The starting design is a helical minibinder of 91 residues, set against the TrpR protein YerC/YecD through its first and third helices. Every structure and binding effect described here, however plausible, is computed rather than measured.

Target sequence: MSVNQRLVNPLTDTLFDAILSLKTRDECYEFFEDLCTINELRDMSQRLEVARMLENGEKYDQIERKTGASTATISRVKRCLKYGADGYLTVLGRLKEKGENK

Starting design: PSPEERAREILREGMEHLQALNEEGAEYAKDLEDPAFAASERGRLAIAILRDTVEEQRELIESLRPYLTEEDYRRQEEGKRKFEEVLRRLQ

Computed backbone of the complex, before any changes:
């Protein structure tokens, strides 16, 4: 899937370059604490876990209990997995490989 | 919780979900106003997403029907029909 050109701009490029420069989890915590509100970071973290659980075939009830996500959030994440740019699938695949190599 | 408390929670959660669908659908419907985008690969995906959104609206409105006021029902149906019209024009 090609990059969505509606999102492409120099400021967004700079943000992604900054993210790609992070080397440790501690650096991620520091950068995102400065960049985001606590709720913004929690919402992003929730969406990632929802995506992981959906990819593992877990049911909406389980996902709601574990993450606190609304049905609206779960439905939107599911649509992203079905029709999106494969960003979730790429990252989740890489995280799975890292966990399996421990 | 009482039956009345449960009904209010079902409606609250359902209306939040419908609001999210309306917002998501509106984003795609707006993008699809541009014929060049609508003809693109991303436009084809946007059409598929909007169709999926409309079907989810239909299902959710039906499931919420016992709890919706007539005014809320008409408002939600109108929102869905606007997206349906966008899809019809792009056939």
């Amino acid at each position: 899937m090609s990059v969505n050109q509606r999102l492409v701009n120099p400021l967004t490029d700079t943000l992604f370059d900054a993210i790609l420069s992070l080397k440790t989890r501690d650096e991620c915590y520091e950068f995102f604490e400065d960049l985001c509100t606590i709720n913004e970071l929690r919402d992003m973290s929730q969406r990632l876990e929802v995506a992981r659980m959906l990819e593992n075939g877990e049911k909406y009830d389980q996902i709601e209990r574990k993450t606190g996500a609304s049905t609206a959030t779960i439905s939107r994440v599911k649509r992203c997995l079905k029709y999106g740019a494969d960003g979730y699938l790429t990252v989740l695949g890489r995280l799975k490989e890292k966990g399996e190599n421990k | 919780p009482s039956p009345e408390e449960r009904a209010r929670e079902i409606l609250r959660e359902g209306m939040e979900h419908l609001q999210a669908l309306n917002e998501e659908g509106a984003e795609y419907a707006k993008d699809l106003e541009d014929p060049a985008f609508a003809a693109s690969e991303r436009g084809r995906l946007a059409i598929a997403i909007l169709r999926d959104t409309v079907e989810e609206q239909r299902e959710l409105i039906e499931s919420l029907r016992p709890y919706l006021t007539e005014e809320d029902y008409r408002r939600q149906e109108e929102g869905k029909r606007k997206f349906e019209e966008v899809l019809r024009r792009l056939q």

From the binder's first helix, His17 meets target Thr71 and Ala72, while Glu24 and Asp31 form salt bridges with target Arg79 and Arg6, respectively. From its third helix, Arg42 and Leu45 lie against the target's N-terminus, Ala48, Ile49 and Asp52 gather around target Tyr83, and Asp52 and Glu56 both pair with target Arg79. This design is our first baseline.

## Position 49

Q: Would the p.Ile49Ala variant bind the target more weakly than the baseline, or more strongly?

A: Much more weakly, the prediction says. Ile49 rests against target Tyr83, and with alanine no reliable complex emerges. In this setting, the binder may depend on that hydrophobic contact. The baseline stands.

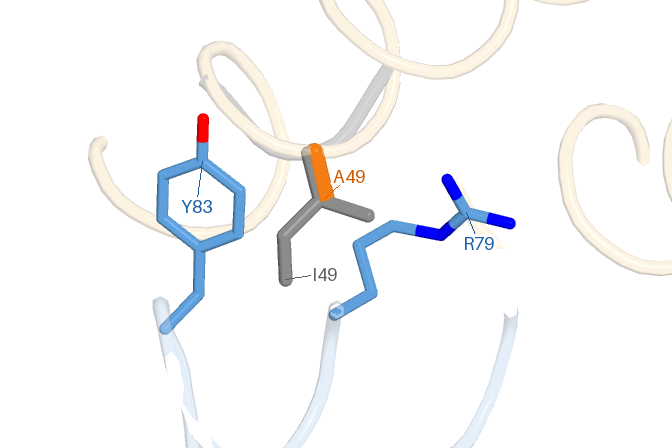
The p.Ile49Ala substitution overlaid on the baseline pose, with the old side chain gray, the new one orange, and target Arg79 and Tyr83 blue. Here and below, any dashes link polar atoms that lie close in one sampled model; the description keeps to bonds found in a majority of the models.

## Positions 19, 24 and 45

Q: What do p.Gln19Arg, p.Glu24Pro and p.Leu45Arg together do to complex formation?

A: It is predicted to be strongly disfavoured, with no convincing bound arrangement. Gln19 has no steady partner, Glu24 pairs with target Arg79, and Leu45 touches target Met1. Proline removes a charge and can disrupt a helix, making it a suspect, but these substitutions cannot be separated here.

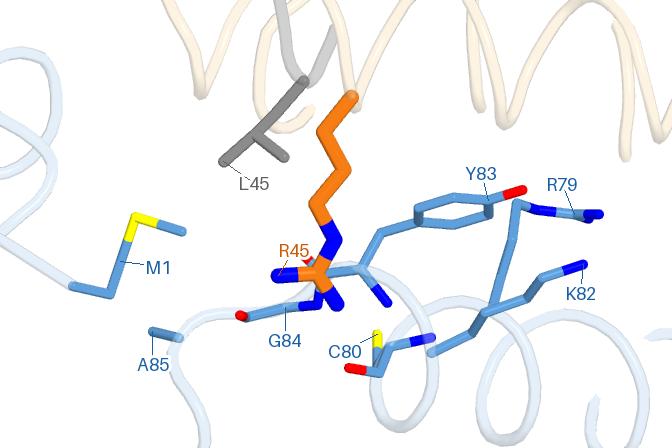
The p.Leu45Arg substitution overlaid on the baseline pose, near target Met1, Tyr83 and Gly84.

## Positions 13, 17 and 42

Q: What is the expected affinity change for p.Glu13His, p.His17Thr and p.Arg42Val?

A: A large predicted decrease. The binder can no longer be placed with confidence. Glu13 makes no lasting contact, but His17 hydrogen-bonds to target Thr71 and Arg42 to the backbone of target Ser2. Their shorter replacements may weaken both sites at once.

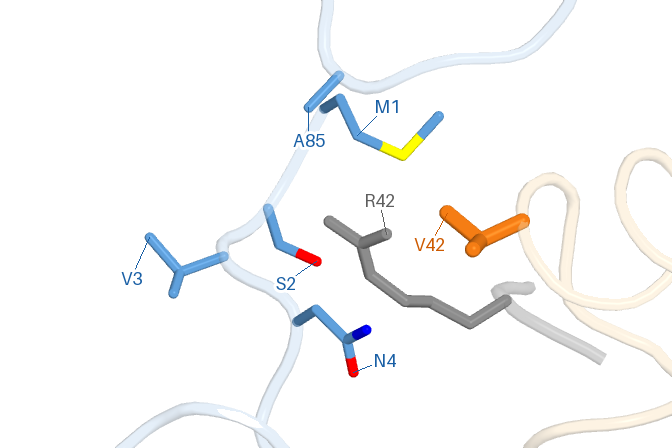
The p.Arg42Val substitution overlaid on the baseline pose, beside target Met1, Ser2 and Asn4.

## Positions 13, 20 and 31

Q: Will p.Glu13Val, p.Ala20Arg and p.Asp31Phe let the binder engage the target more strongly?

A: No, far less strongly, as modelled, and no dependable pose remains. Position 13 lacks a steady partner, but Ala20 grazes target Ala72, where arginine may be crowded. Phenylalanine also cannot keep Asp31's salt bridge to target Arg6. Either could contribute.

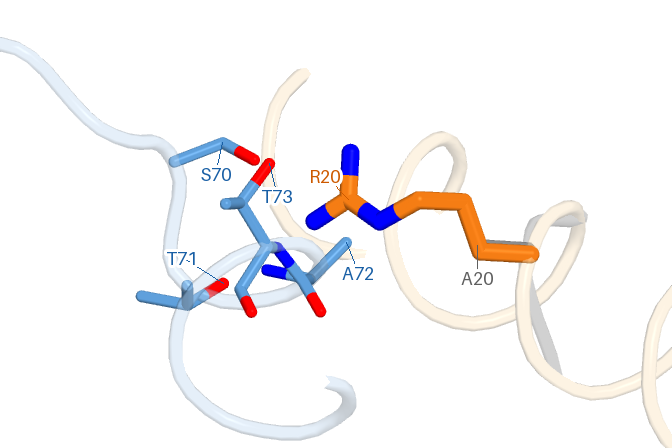
The p.Ala20Arg substitution overlaid on the baseline pose, near target Thr71 and Ala72.

## Position 21

Q: Would the p.Leu21Val variant bind more weakly than the baseline, or more strongly?

A: Probably neither; predicted binding is roughly equal. Leucine and valine both only brush target Arg79, so little seems to be at stake. Binder Leu45 picks up contact with target Tyr83, but the baseline stays.

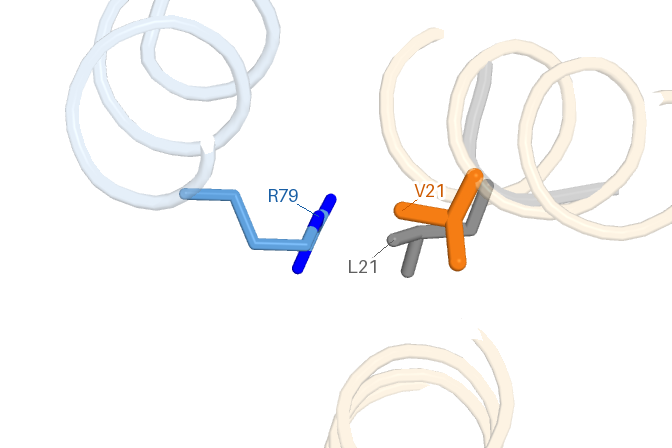
The p.Leu21Val substitution beside target Arg79.

## Position 17

Q: How does p.His17Ala affect complex formation?

A: Complex formation is predicted to be heavily disfavoured. Histidine lies against target Thr71 and Ala72 and hydrogen-bonds to the threonine. Alanine offers neither a ring nor a polar group, and the absence of a credible complex suggests that His17 helps seat the first helix.

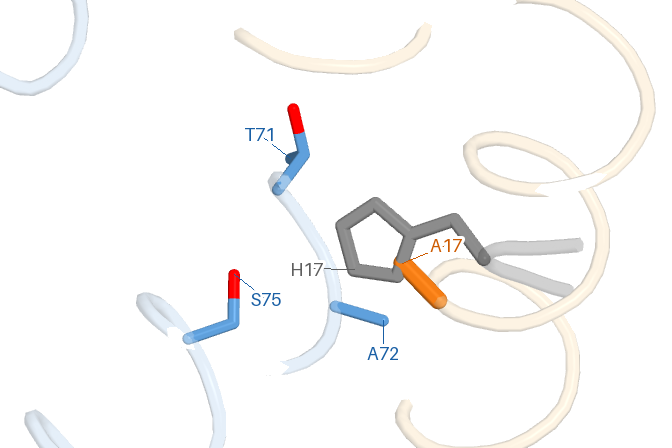
The p.His17Ala substitution with target Thr71, Ala72 and Ser75.

## Position 24

Q: What affinity change should we expect from p.Glu24Arg?

A: A large computed decrease, with no trustworthy pose. Glutamate forms a salt bridge with target Arg79. Reversing the charge removes that attraction and probably sets two positive side chains against each other.

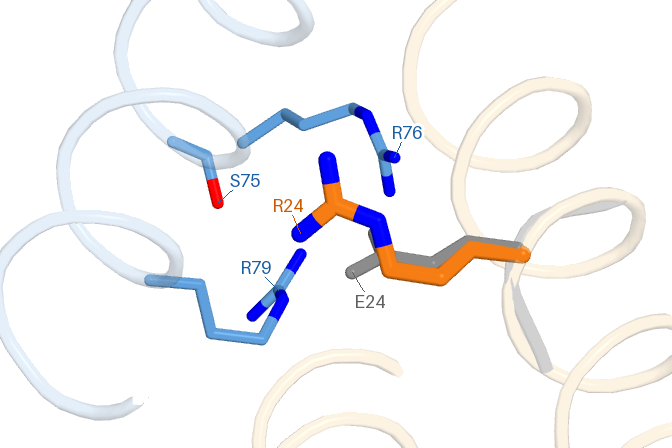
The p.Glu24Arg substitution overlaid on the baseline pose, facing target Ser75, Arg76 and Arg79.

## Position 45

Q: Will p.Leu45Ile let the binder engage the target more strongly?

A: No, about as strongly, by prediction. Isoleucine keeps leucine's contact with target Met1 and adds target Tyr83, while binder Glu24 loses its packing against target Arg79. These small shifts may cancel, and the baseline keeps leucine.

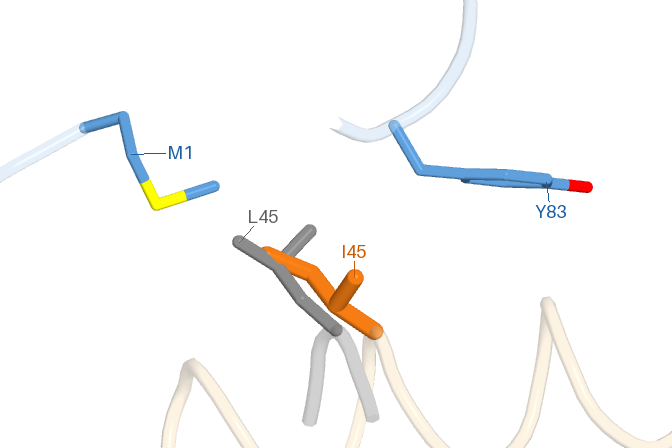
The p.Leu45Ile substitution with target Met1 and Tyr83.

## Positions 13, 45 and 49

Q: Would a variant with p.Glu13Asn, p.Leu45Arg and p.Ile49Val bind more weakly than the baseline, or more strongly?

A: More strongly, according to the prediction, and it becomes the baseline. Arg45 keeps the contact with target Met1 and reaches a target loop, lying against Tyr83, hydrogen-bonding to the Gly84 backbone and pairing with Asp86. Binder Val49 still meets target Tyr83, and Asn13 has no steady partner.

Elsewhere, His17 loses its hydrogen bond to target Thr71, Glu24 its packing against target Arg79, and Asp52 its salt bridge to target Lys82. The arginine's new bonds plausibly outweigh these losses, though the credit belongs to the trio.

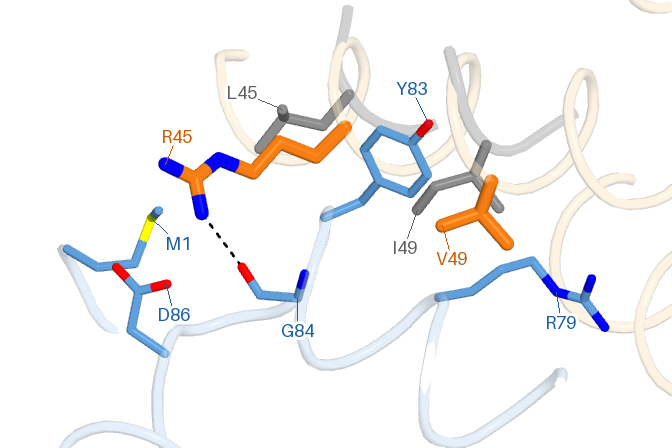
The p.Leu45Arg and p.Ile49Val substitutions with target Met1, Tyr83, Gly84 and Asp86.

## Positions 21, 49 and 56

Q: What do you predict for complex formation with p.Leu21Lys, p.Val49Lys and p.Glu56Arg?

A: It is computed to be strongly disfavoured, and no reliable pose is found. In the baseline, Leu21 grazes target Arg79, Val49 touches target Tyr83, and Glu56 bonds to target Ser75 and Arg79. Three new positive charges near that arginine probably repel it.

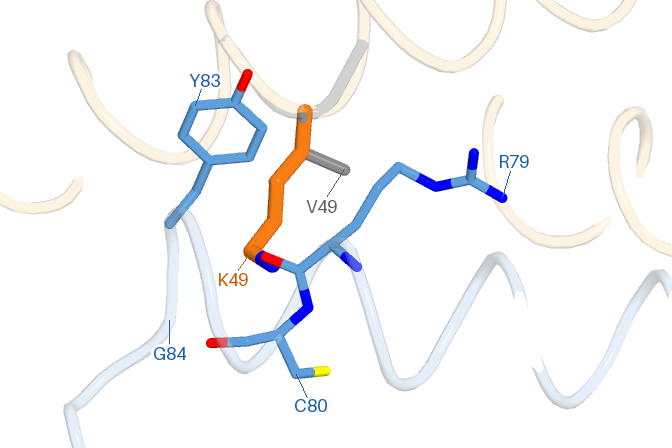
The p.Val49Lys substitution overlaid on the baseline pose, near target Arg79 and Tyr83.

## Position 52

Q: What is the expected affinity change for the p.Asp52Trp variant?

A: A predicted decrease. Tryptophan spreads across target Lys78, Arg79, Lys82 and Tyr83, and binder Lys30 gains contact with target Arg6, but the aspartate's salt bridge to Arg79 is gone. On this basic patch, charge appears to be worth more than extra surface.

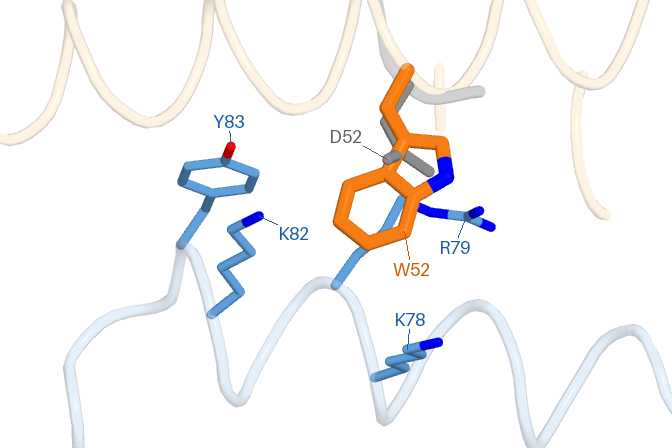
The p.Asp52Trp substitution among target Lys78, Arg79, Lys82 and Tyr83.

## Position 53

Q: Will p.Thr53Ile let the binder engage the target more strongly?

A: Yes, more strongly, as modelled, and it is carried forward. Threonine hydrogen-bonds to target Arg79, whereas isoleucine packs against it. With three binder acids already pairing with that arginine, nonpolar contact may be more useful than another polar partner.

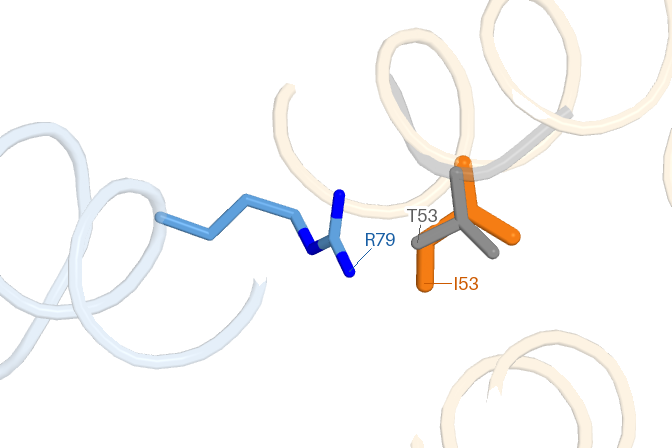
The p.Thr53Ile substitution beside target Arg79.

## Position 49 again

Q: Would the p.Val49Ala variant bind more weakly than the baseline, or more strongly?

A: More strongly, by prediction, so Ala49 joins the baseline. Like valine, it touches target Tyr83. Binder Glu24 regains its packing against target Arg79, Glu27 trades a salt bridge with target Arg76 for a salt bridge and a backbone hydrogen bond with target Arg6, and Arg42 loses contact with target Asn4.

Recall that alanine here fares very badly in the starting design. Perhaps, with Arg45 and Ile53 now supporting this region, a small side chain lets the helices settle differently.

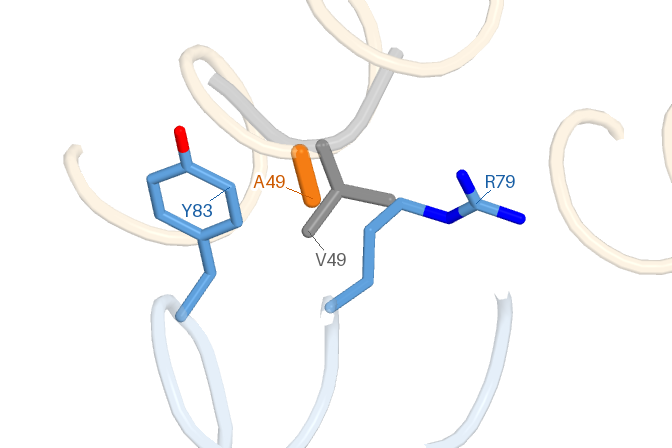
The p.Val49Ala substitution with target Arg79 and Tyr83.

## Positions 31, 48 and 56

Q: How do p.Asp31Asn, p.Ala48Tyr and p.Glu56Ser affect complex formation?

A: It is predicted to be disfavoured. Asn31 hydrogen-bonds to target Asn4 and Arg6 but lacks aspartate's salt bridge, and binder Glu27 loses its backbone hydrogen bond with Arg6. Tyr48 meets target Tyr83, as alanine does. Ser56 gives up glutamate's bonds to target Ser75 and Arg79. Losing two charge pairs is a likely cause, though neither is tested alone.

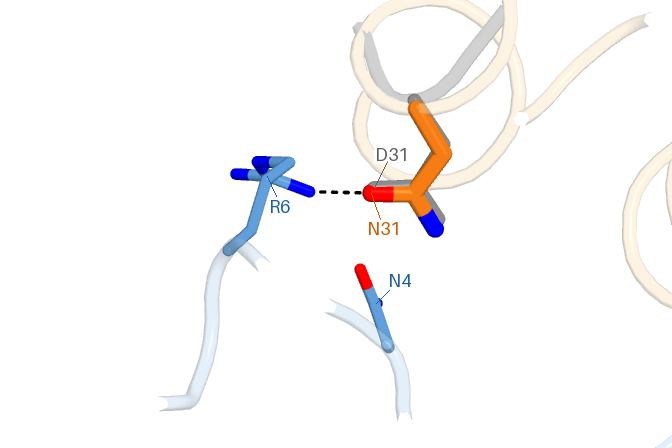
The p.Asp31Asn substitution with target Asn4 and Arg6.

## Position 27

Q: What affinity change should we expect from p.Glu27Gln?

A: None to speak of is predicted, and Glu27 stays. Glutamate has a salt bridge and a backbone hydrogen bond with target Arg6, which glutamine hardly reaches. Binder Asp31 also pairs with that arginine, which may make a second acid dispensable.

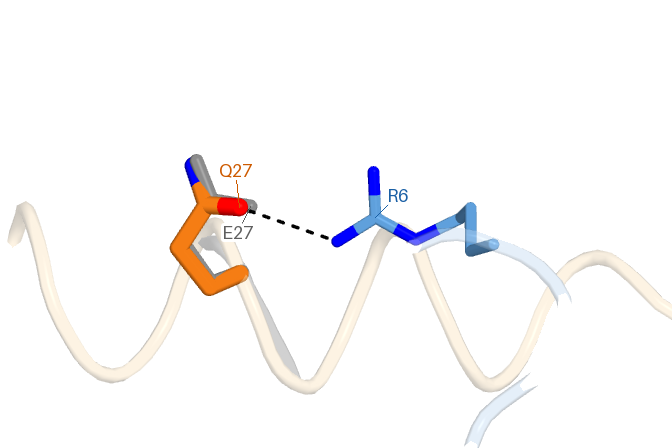
The p.Glu27Gln substitution beside target Arg6.

## Positions 31, 45 and 56

Q: Will p.Asp31Leu, p.Arg45Met and p.Glu56Asp let the binder engage the target more strongly?

A: No, predicted binding is far weaker. Leu31 touches target Arg6 without aspartate's polar bonds. Met45 keeps only target Tyr83, losing Met1, Gly84 and Asp86. Asp56 still pairs with target Arg79 but misses Ser75. Binder Glu27 and Lys30 also let go of Arg6, with Glu27 turning to target Arg76. The damage is probably shared.

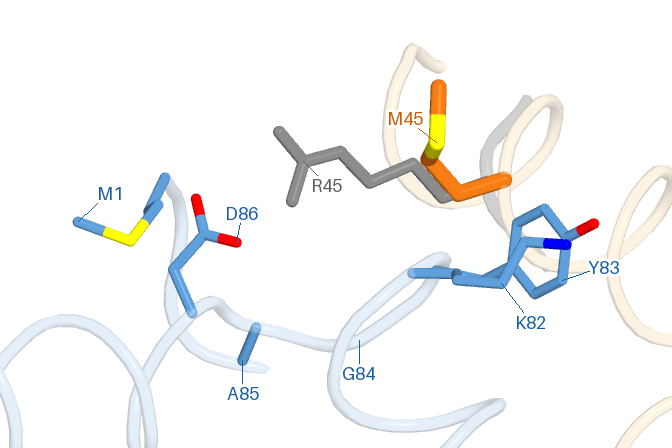
The p.Arg45Met substitution with target Met1, Tyr83, Gly84 and Asp86.

## Position 42

Q: Would the p.Arg42Glu variant bind more weakly than the baseline, or more strongly?

A: Much more weakly, as computed. Arg42 lies against target Met1, Ser2 and Ala85 and hydrogen-bonds to the Ser2 backbone, while glutamate only skims target Ser2 and Val3. Binder Arg45 also loses target Met1 and Asp86, and new bonds elsewhere do not compensate. Arg42 seems to steady this whole corner of the interface.

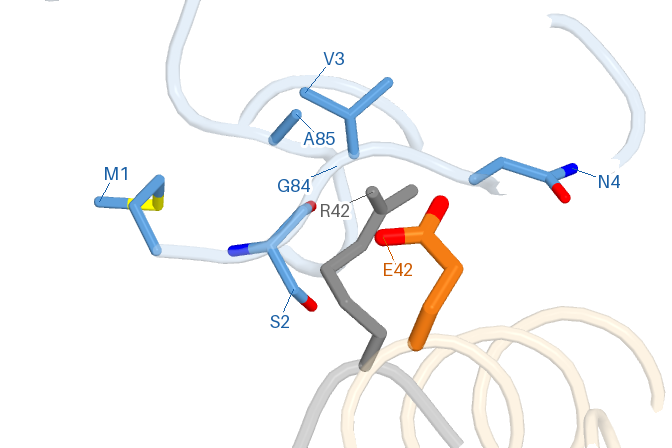
The p.Arg42Glu substitution with target Met1, Ser2, Val3 and Ala85.

## Positions 21, 48 and 49

Q: What do p.Leu21Trp, p.Ala48Phe and p.Ala49Ile do to complex formation?

A: It is predicted to be strongly disfavoured, with no convincing pose. Leu21 brushes target Arg79, and both alanines sit against target Tyr83. Enlarging all three probably overfills the space, although isoleucine itself fits at position 49 in the starting design.

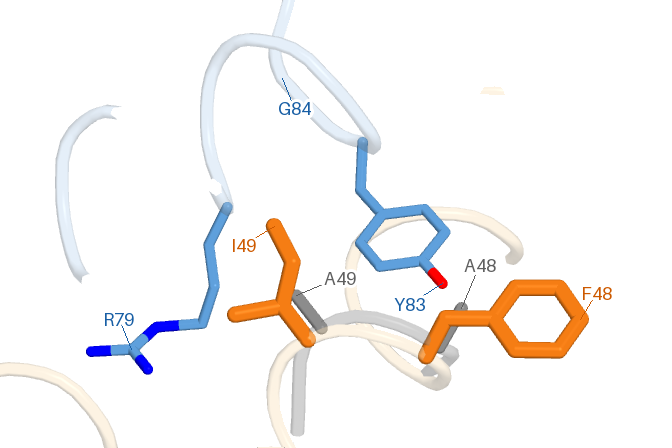
The p.Ala49Ile and p.Ala48Phe substitutions near target Arg79, Tyr83 and Gly84.

## What the target wants

The best variant overall carries p.Glu13Asn, p.Leu45Arg, p.Ile49Ala and p.Thr53Ile relative to the start. It is predicted to bind far better than the starting design, with a confidently modelled interface.

Its sequence: PSPEERAREILRNGMEHLQALNEEGAEYAKDLEDPAFAASERGRRAIAALRDIVEEQRELIESLRPYLTEEDYRRQEEGKRKFEEVLRRLQ

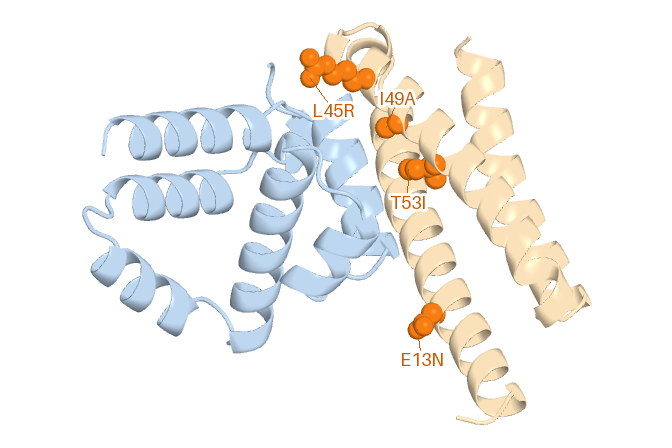
The whole final complex, with the target pale blue, the binder pale orange, and side chains that differ from the start as orange spheres.

The predictions favour a binder that surrounds target Arg79 with acids at positions 24, 52 and 56, and with nonpolar isoleucine at 53. They favour keeping Asp31 opposite target Arg6, while the charge at binder position 27 appears optional. His17 suits target Thr71 and Ala72, and arginines at 42 and 45 suit the target's N-terminus and its loop from Tyr83 to Asp86, offering long side chains for packing and polar tips for backbone hydrogen bonds.

Against target Tyr83, the predictions favour alanines at binder positions 48 and 49, but Ala49 helps only in the design that already has the other three substitutions. They argue against positive charge near target Arg79, an acid at binder position 42, shortening His17, trading salt bridges for hydrophobic bulk, and crowding several large side chains around target Arg79 and Tyr83.